The binder covered a mostly helical surface of a DUF6508 domain-containing protein from Carnobacterium divergens. Acidic and basic side chains lay there among hydrophobic ones, with loops bordering the helices.

The target sequence: MELDKKLVKNRLISFEKIIIDAQSQEHIDLGLDEINNFFTALDATDFIEIFDYNKWVKSINFDINSSEALANLDFETLRKVITYHVRIDRFIEGHLEELIKNGYFLNFIKVLKNK

The starting binder, a 126-residue nanobody: QVQLQESGGGLVQAGGSLRLSCAASERSFSIRAMGWFRQGPGKEREFAAAINRRGDLTYYADSVKGRFTISRDNDKNTVYLQMNSLKPDDTAVYYCAASRTYVVKFLPEEEEYNYWGQGTQVTVSS

Co-folded model of the target and the binder:
């Protein structure tokens, strides 16, 4: 394992309050530094992984859009799931913002705390 | 629709410097990461540099690392490429590109970019 899981986990979970605050907004502002900082941290900590996500997503046996499914995933599968959502956002207007709004990323943070 | 306009190309002697600019349309909150590509005579277009939305994460092709610096001014919706110690091999059409992505590690891949400029010619003579 190349990642220091403890350091990465601690960095990412520090965004919990920011995610909660963003979730409560009627309209999430794409220019907000706090939201950009969260996604920048995913990249800067190397939580985001280079792999063939299109092929991988066809092989999984859980609903990648279900926040409930996240609790059962190991750390490495969580990395792939989050990477998938970050990668497809360029094709789906508002995708990451919707996942913040509907509690997906908050649940990701909570799950990450237990890994 | 986002439109990108490059400027600052031209003819320069080897060892010289140029600064490229790329202005994005005033009204696009969907532009987050930006980058530069180049296509030399008879070559495939290749990645040169990329920068994230905040401007604090950068990525460079090995061929330009240490000589080129990418930066941005978000108040002006503009990205810059400072090119120093230019070599004849740097002769190319330079393309600005913009992406909706928050992350830079995928930006060497052309398919990550949503918007492309028309290109500006840089010619480095001996």
């Amino acid at each position: 394992m190349e990642l220091d899981k403890k350091l990465v986990k601690n960095r990412l979970i520090s965004f919990e309050k920011i995610i909660i605050d963003a979730q409560s907004q009627e309209h999430i502002d794409l220019g907000l530094d706090e939201i950009n900082n969260f996604f920048t941290a995913l990249d800067a900590t190397d939580f985001i992984e280079i792999f063939d996500y299109n092929k991988w997503v066809k092989s999984i046996n859980f609903d990648i859009n279900s926040s409930e499914a996240l609790a059962n995933l190991d750390f490495e599968t969580l990395r792939k799931v989050i990477t998938y959502h970050v990668r497809i956002d360029r094709f789906i207007e508002g995708h990451l913002e919707e996942l913040i709004k509907n509690g997906y990323f908050l649940n990701f943070i909570k799950v990450l705390k237990n890994k | 629709q986002v439109q990108l306009q490059e400027s600052g190309g031209g003819l320069v002697q080897a060892g010289g410097s140029l600064r490229l600019s790329c202005a994005a349309s005033e009204r696009s909150f969907s532009i987050r990461a930006m980058g530069w590509f180049r296509q030399g005579p008879g070559k495939e277009r290749e990645f040169a540099a990329a920068i994230n939305r905040r401007g604090d994460l950068t990525y460079y092709a090995d061929s330009v690392k240490g000589r080129f610096t990418i930066s941005r001014d978000n108040d002006k919706n503009t990205v810059y490429l400072q090119m120093n110690s230019l070599k004849p091999d740097d002769t190319a059409v330079y393309y600005c590109a913009a992406s909706r992505t928050y992350v830079v590690k995928f930006l060497p891949e052309e398919e990550e970019y949503n918007y492309w400029g028309q290109g500006t010619q840089v010619t480095v003579s001996s």

Every structure and outcome here was a prediction, with no measured affinity behind it. Numbering runs sequentially along each chain, without an antibody scheme. Edited residues belong to the binder, and the partners they touch belong to the target. Each mutant was compared with the parent sequence, the best design up to that point.

The first mutant combined Val104→Arg and Glu111→Ala in CDR3. Val104 had hydrogen-bonded through its backbone to the target's Asp43, and Glu111 likewise to Arg90. It came out far behind in the prediction, and the model could not place it reliably. Backbone bonds can survive a new side chain, so the trouble may have been crowding or altered loop shape.

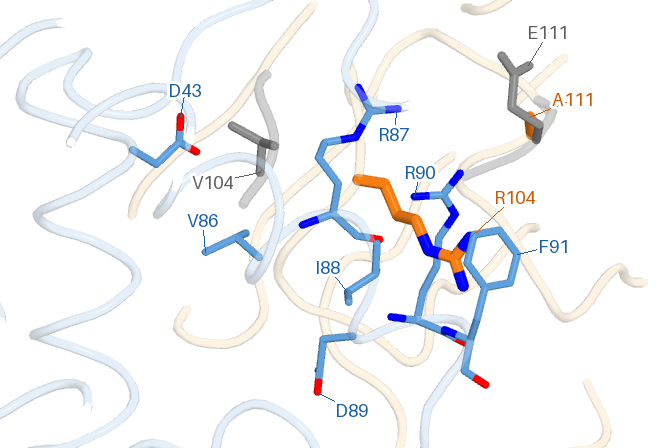
Val104→Arg and Glu111→Ala laid onto the parent's pose near the target's Asp43 and Arg90, with old side chains gray, new ones orange and target residues blue. Dashes in these pictures mark polar contacts in a single prediction; the text counts only contacts that most of the models share.

Leu57→Pro changed a CDR2 residue resting on the target's Thr40, while Glu109→Thr changed a CDR3 residue salt-bridged to Arg87. The pair scored below the parent sequence and had no dependable binding mode. Proline may have strained the backbone, though the lost charge could also have contributed.

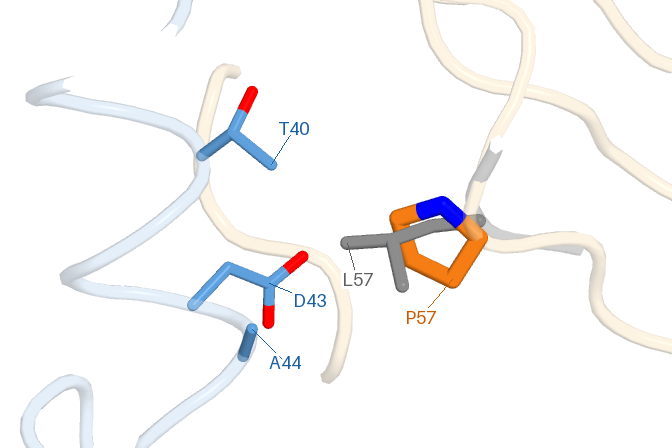
Leu57→Pro laid onto the parent's pose beside the target's Thr40, Asp43 and Ala44.

Arg54→Asn in CDR2 came with Phe106→Met in CDR3. The arginine had hydrogen-bonded to the target's Asn37, and the phenylalanine had lain against Ile48, Ile50 and Arg87. Predicted affinity was higher, and this became the parent sequence. Asn54 bonded to Asn36, while Met106 kept Ile50 and Arg87. Elsewhere, the binder's Arg100 reached Glu93, its Val103 reached Arg87, and its Glu109 lost its salt bridge. Flexible methionine may have let CDR3 settle better, but neither edit was tested alone.

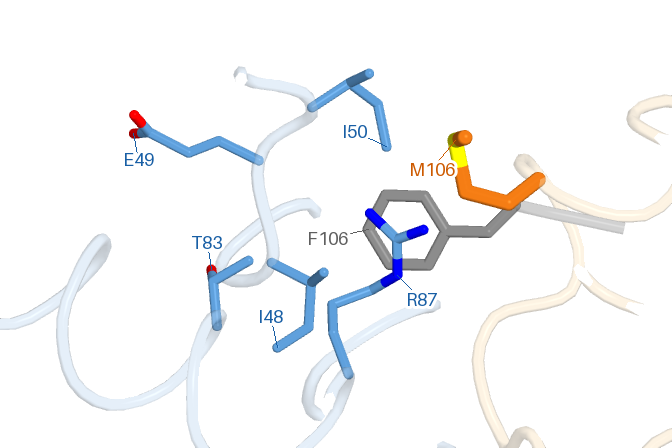
Phe106→Met among the target's Ile48, Ile50 and Arg87.

Phe29→Leu altered a CDR1 residue with no consistent partner, and Arg53→Trp a CDR2 residue that leaned on the target's Gly31 and bonded to its backbone. This mutant came out ahead in the prediction, and both edits were carried forward. Leu29 met the target's Leu32. Trp53 spread across Asp33, Asn36 and Asn37 and hydrogen-bonded to Thr40. A broad indole ring with a donor nitrogen plausibly suited that polar helix face, and the new leucine contact may have helped too.

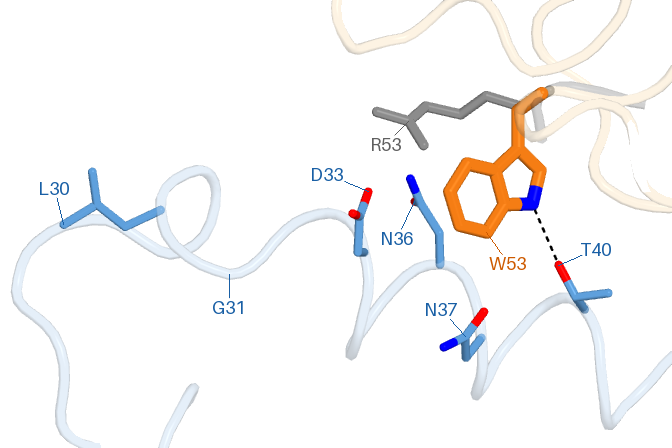
Arg53→Trp along the target's Asp33, Asn36, Asn37 and Thr40.

Next were Val103→Asn and Lys105→Leu in CDR3. Val103 had nestled against the target's Ile48 and Arg87. Lys105 had paired with Asp46, bonded to the Ile48 backbone and lain along Ile50. Predicted affinity was much lower, and no trustworthy complex emerged. The chemistry was probably mismatched at both sites, with an amide facing a greasy patch and a hydrocarbon facing an acid.

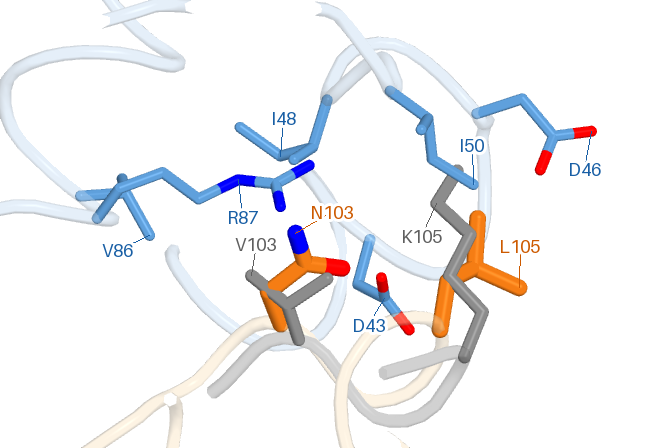
Val103→Asn and Lys105→Leu near the target's Asp46, Ile48, Ile50 and Arg87.

Arg32→Ile in CDR1 was paired with Arg100→Lys in CDR3. Arg32 had formed a salt bridge with the target's Asp89. Arg100 had formed one with Glu93, besides lying against Arg90 and bonding to its backbone. The mutant scored far below the parent sequence, with its placement left uncertain. Isoleucine cannot pair with an acid, and lysine lacks arginine's flat array of hydrogen-bond donors, so either could have been responsible.

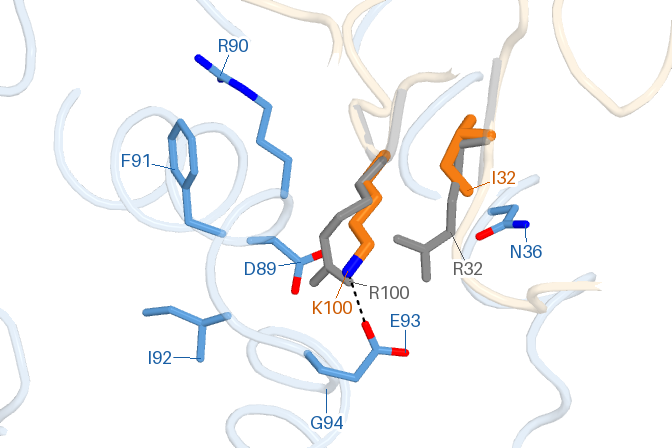
Arg100→Lys and Arg32→Ile near the target's Asp89, Arg90 and Glu93.

Leu29→Asp and Asn114→Asp put acids into CDR1 and CDR3, where leucine had touched the target's Leu32 and asparagine had bonded to the Arg90 backbone. Together they came out behind in the prediction. The binder's new Asp29 sat close to the target's own Asp29. Asp114 traded the backbone bond for a salt bridge with Arg90, while the binder's Glu112 stopped packing there. Repulsion and lost hydrophobic contact likely outweighed the new ion pair.

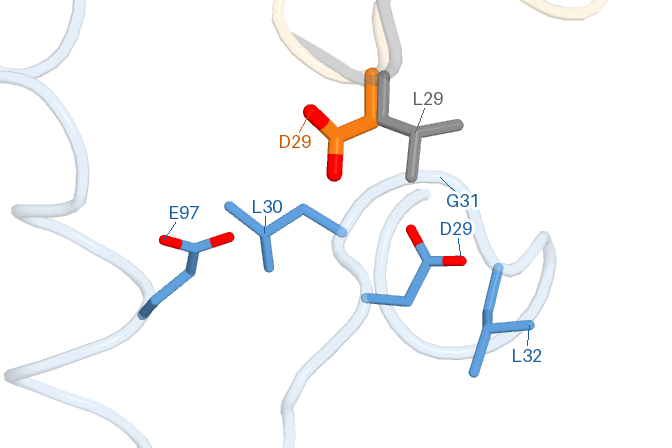
Leu29→Asp near the target's Asp29 and Leu32.

Met106→Phe restored the original ring in place of a methionine touching the target's Ile50 and Arg87. With it came Glu112→Ala, at a CDR3 glutamate that bridged Arg87 and Arg90. Predicted affinity fell steeply. Phe106 added contacts with Ile48 and Val86, but Ala112 only grazed Arg90, and the binder's Trp53 left Asn37. The lost salt bridges seemed the likelier cause, though the ring may have shared the blame.

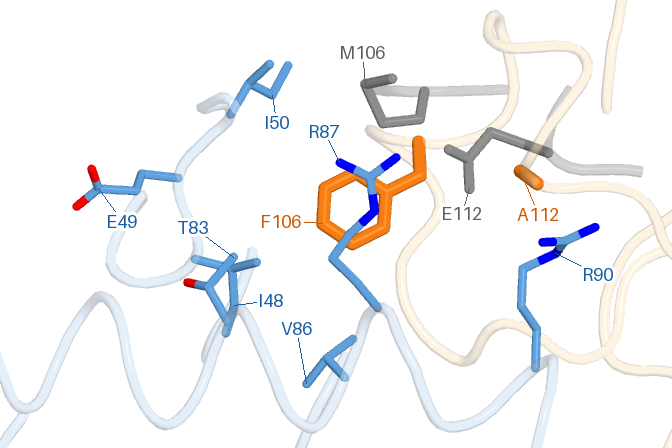
Met106→Phe and Glu112→Ala beside the target's Ile48, Ile50, Arg87 and Arg90.

Ser30→Thr changed a CDR1 residue that just brushed the target's Glu93, and Glu112→Thr replaced the acid holding Arg87 and Arg90. This pair scored well below the parent sequence. Thr30 found no lasting partner, and Thr112 scarcely reached Arg90. The binder's Arg100 also lost its salt bridge to Glu93, and its Trp53 slipped off Asn37. A short, neutral hydroxyl apparently could not stand in for the carboxylate.

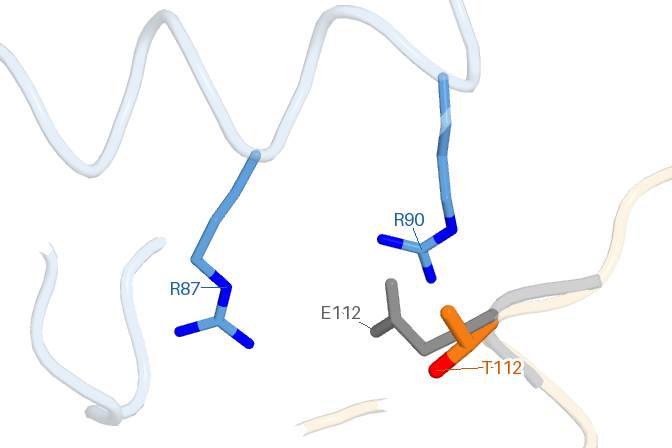
Glu112→Thr facing the target's Arg87 and Arg90.

Tyr102→Met and Asn114→Gly both lay in CDR3. Tyr102 had hydrogen-bonded to the target's Asn36 and packed against it, Phe39 and Leu96, while Asn114 had held the Arg90 backbone. The prediction put this mutant far behind and gave it no convincing position on the target. Methionine offered neither ring nor hydroxyl, and glycine may have loosened the base of the loop.

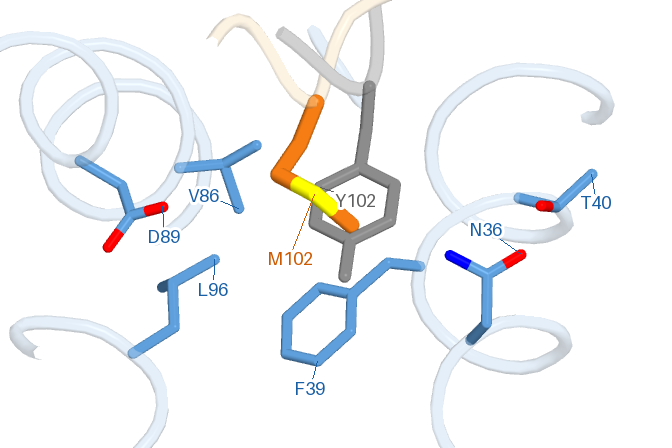
Tyr102→Met near the target's Asn36, Phe39 and Leu96.

Trp53→Arg reverted the residue covering the target's Asp33, Asn36, Asn37 and Thr40, while Val103→Ile enlarged the one against Ile48 and Arg87. Predicted affinity was lower. Ile103 additionally reached Asp43 and Val86, but Arg53 made no stable contact, and the binder's Tyr102 lost its bond to Asn36. Giving up the indole probably cost more than any extra packing returned.

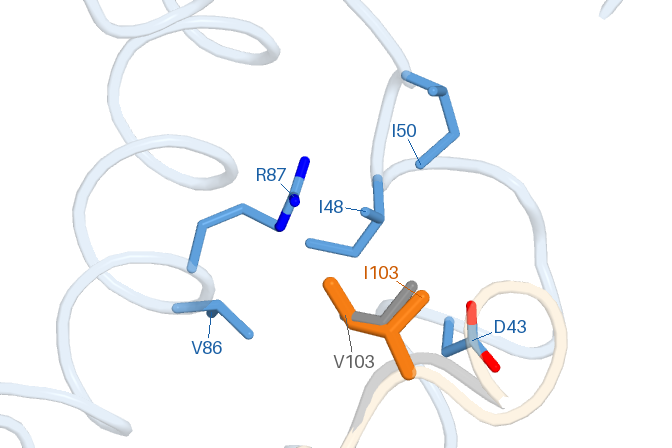
Val103→Ile among the target's Asp43, Ile48, Val86 and Arg87.

Tyr102→Trp put a larger ring at the site formed by the target's Asn36, Phe39 and Leu96, and Glu112→Val replaced the acidic partner of Arg87 and Arg90. The result scored far below the parent sequence. Trp102 extended to the target's Leu30 and Val86 but did not hydrogen-bond to Asn36, and Val112 merely rested on Arg90. The binder's Trp53 also lost its packing along the helix. Added hydrophobic contact seemed a poor exchange for the polar bonds.

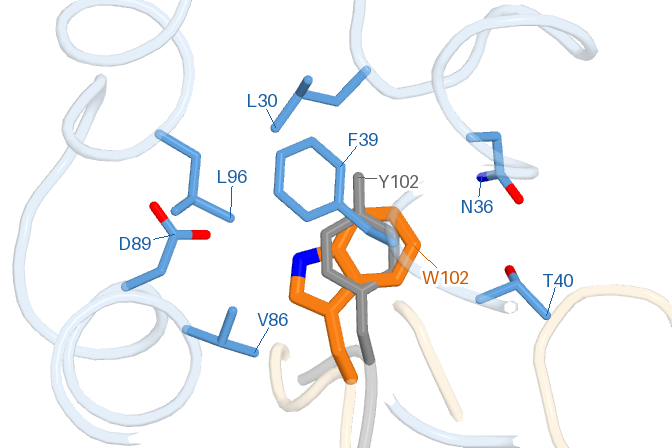
Tyr102→Trp among the target's Leu30, Asn36, Phe39, Val86 and Leu96.

Lys105→Arg kept the charge of a residue engaging the target's Asp46, Ile48 and Ile50, while Asn114→Thr shortened the one bonded to the Arg90 backbone. In the prediction they came out a long way behind. Arg105 retained the lysine's contacts and added a salt bridge to Asp43. Thr114 hardly met Arg90, and the binder's Trp53 lost Asn37. The missing backbone bond was a plausible cause, although the contacts did not fully explain so large a drop.

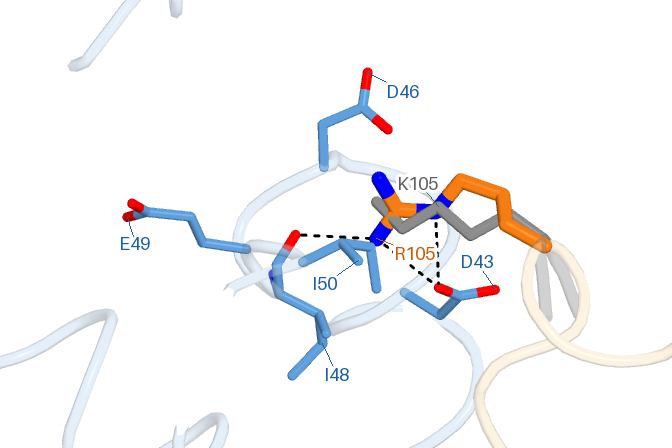
Lys105→Arg beside the target's Asp43, Asp46, Ile48 and Ile50.

Leu57→Val trimmed a CDR2 residue that by now had no regular target contact, and Thr101→Ser a CDR3 residue that only skimmed the target's Arg90. The mutant scored above the parent sequence and replaced it. Val57 stayed clear of the target and Ser101 still skimmed Arg90, so the contacts did not explain the gain.

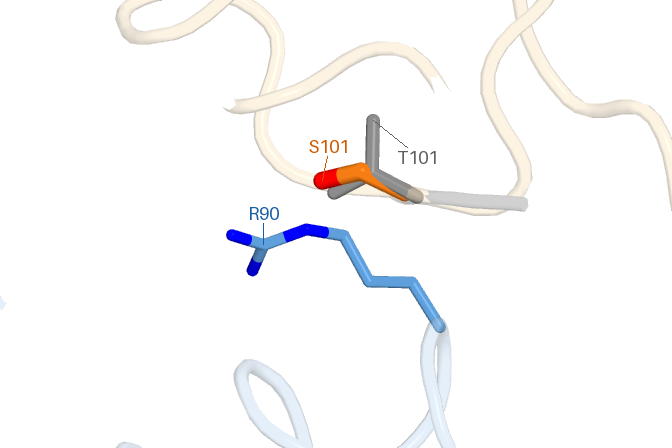
Thr101→Ser near the target's Arg90.

Trp53→Asp was tried with Glu112→Gln. The tryptophan had covered the target's Asn36 and Asn37 and bonded to Thr40, and the glutamate had bridged Arg87 and Arg90. Predicted affinity dropped sharply. Asp53 made only glancing contact with Asn36, Gln112 kept just a hydrogen bond to Arg90, and the binder's Val103 left Arg87. Glutamine nearly matches glutamate in shape, which suggested that charge mattered, though the ring was lost at the same time.

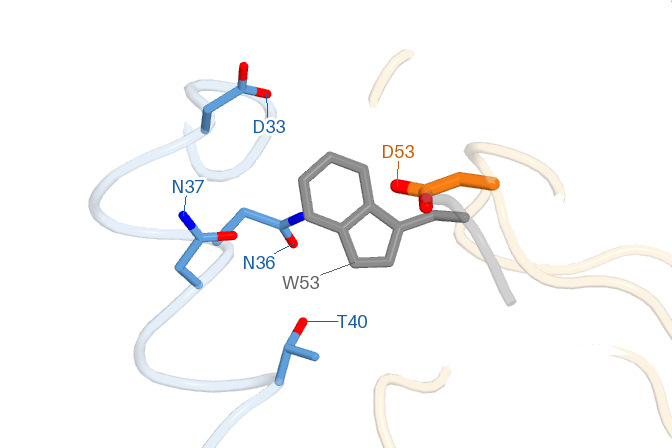
Trp53→Asp facing the target's Asn36, Asn37 and Thr40.

Val103→Ala shrank the side chain against the target's Ile48 and Arg87, and Glu111→Tyr changed one at the fringe of Arg90. This combination came out far behind in the prediction. Ala103 lost Ile48 and only grazed Asp43 and Arg87, Tyr111 barely reached the arginines, and the binder's Arg100 stopped packing against Glu93. Alanine probably left the hydrophobic patch underfilled, and the tyrosine offered little in return.

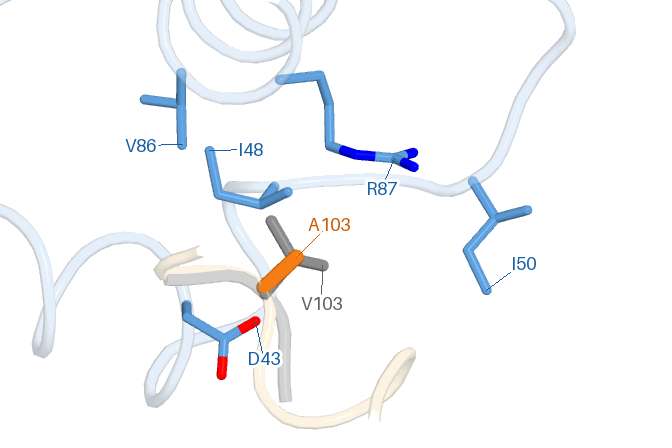
Val103→Ala near the target's Asp43, Ile48 and Arg87.

Leu29→Phe was joined by Tyr102→Ile. Leu29 had touched the target's Leu32 and bonded through its backbone to Asn36, while Tyr102 had engaged Asn36, Phe39 and Leu96. The mutant scored far below the parent sequence. Phe29 shifted to the target's His27 and Asp29, and Ile102 kept only Phe39. The binder's Lys105 gained a salt bridge to Asp43, which apparently could not offset the loss of both holds on Asn36.

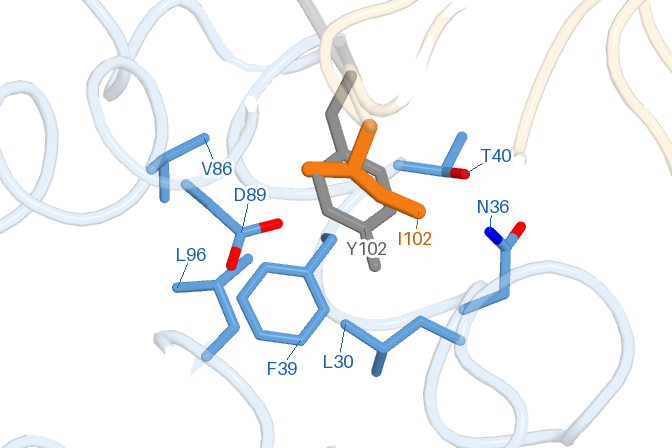
Tyr102→Ile near the target's Asn36, Phe39 and Leu96.

The best design overall carried Phe29→Leu, Arg53→Trp, Arg54→Asn, Leu57→Val, Thr101→Ser and Phe106→Met. It came out far ahead of the starting nanobody in the prediction, with a confidently modelled interface.

Its sequence: QVQLQESGGGLVQAGGSLRLSCAASERSLSIRAMGWFRQGPGKEREFAAAINWNGDVTYYADSVKGRFTISRDNDKNTVYLQMNSLKPDDTAVYYCAASRSYVVKMLPEEEEYNYWGQGTQVTVSS

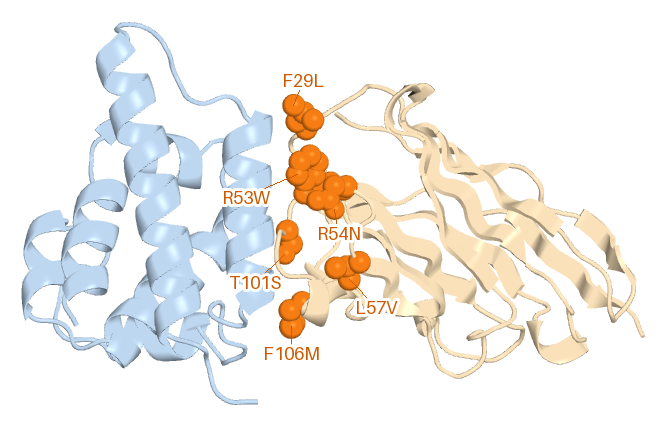
The whole final complex, with the target pale blue, the binder pale orange and side chains that differ from the start as orange spheres.

Because edits came in pairs, the preference at any one position remained an inference. The predictions favored a binder whose CDR3 met the target's charges, with Glu112 between Arg87 and Arg90, Lys105 at Asp46, and Arg100 and Asn114 bonded to the Arg90 backbone, supported by Arg32 from CDR1 at Asp89. They favored moderately sized hydrophobic side chains, Val103 and Met106, over the target's Ile48, Ile50 and Arg87, with the backbone of the binder's Val104 bonded to Asp43. Along the helix bearing the target's Asn36 and Thr40, they favored rings that could both pack and hydrogen-bond, Trp53 and Tyr102, with the binder's Leu29 against Leu32.

The predictions argued against a neutral residue at binder position 112, an acid at 29, a small or polar residue at 103, and replacing Trp53, Tyr102 or Asn114. Extra packing or a new salt bridge did not rescue mutants that had given up these established contacts.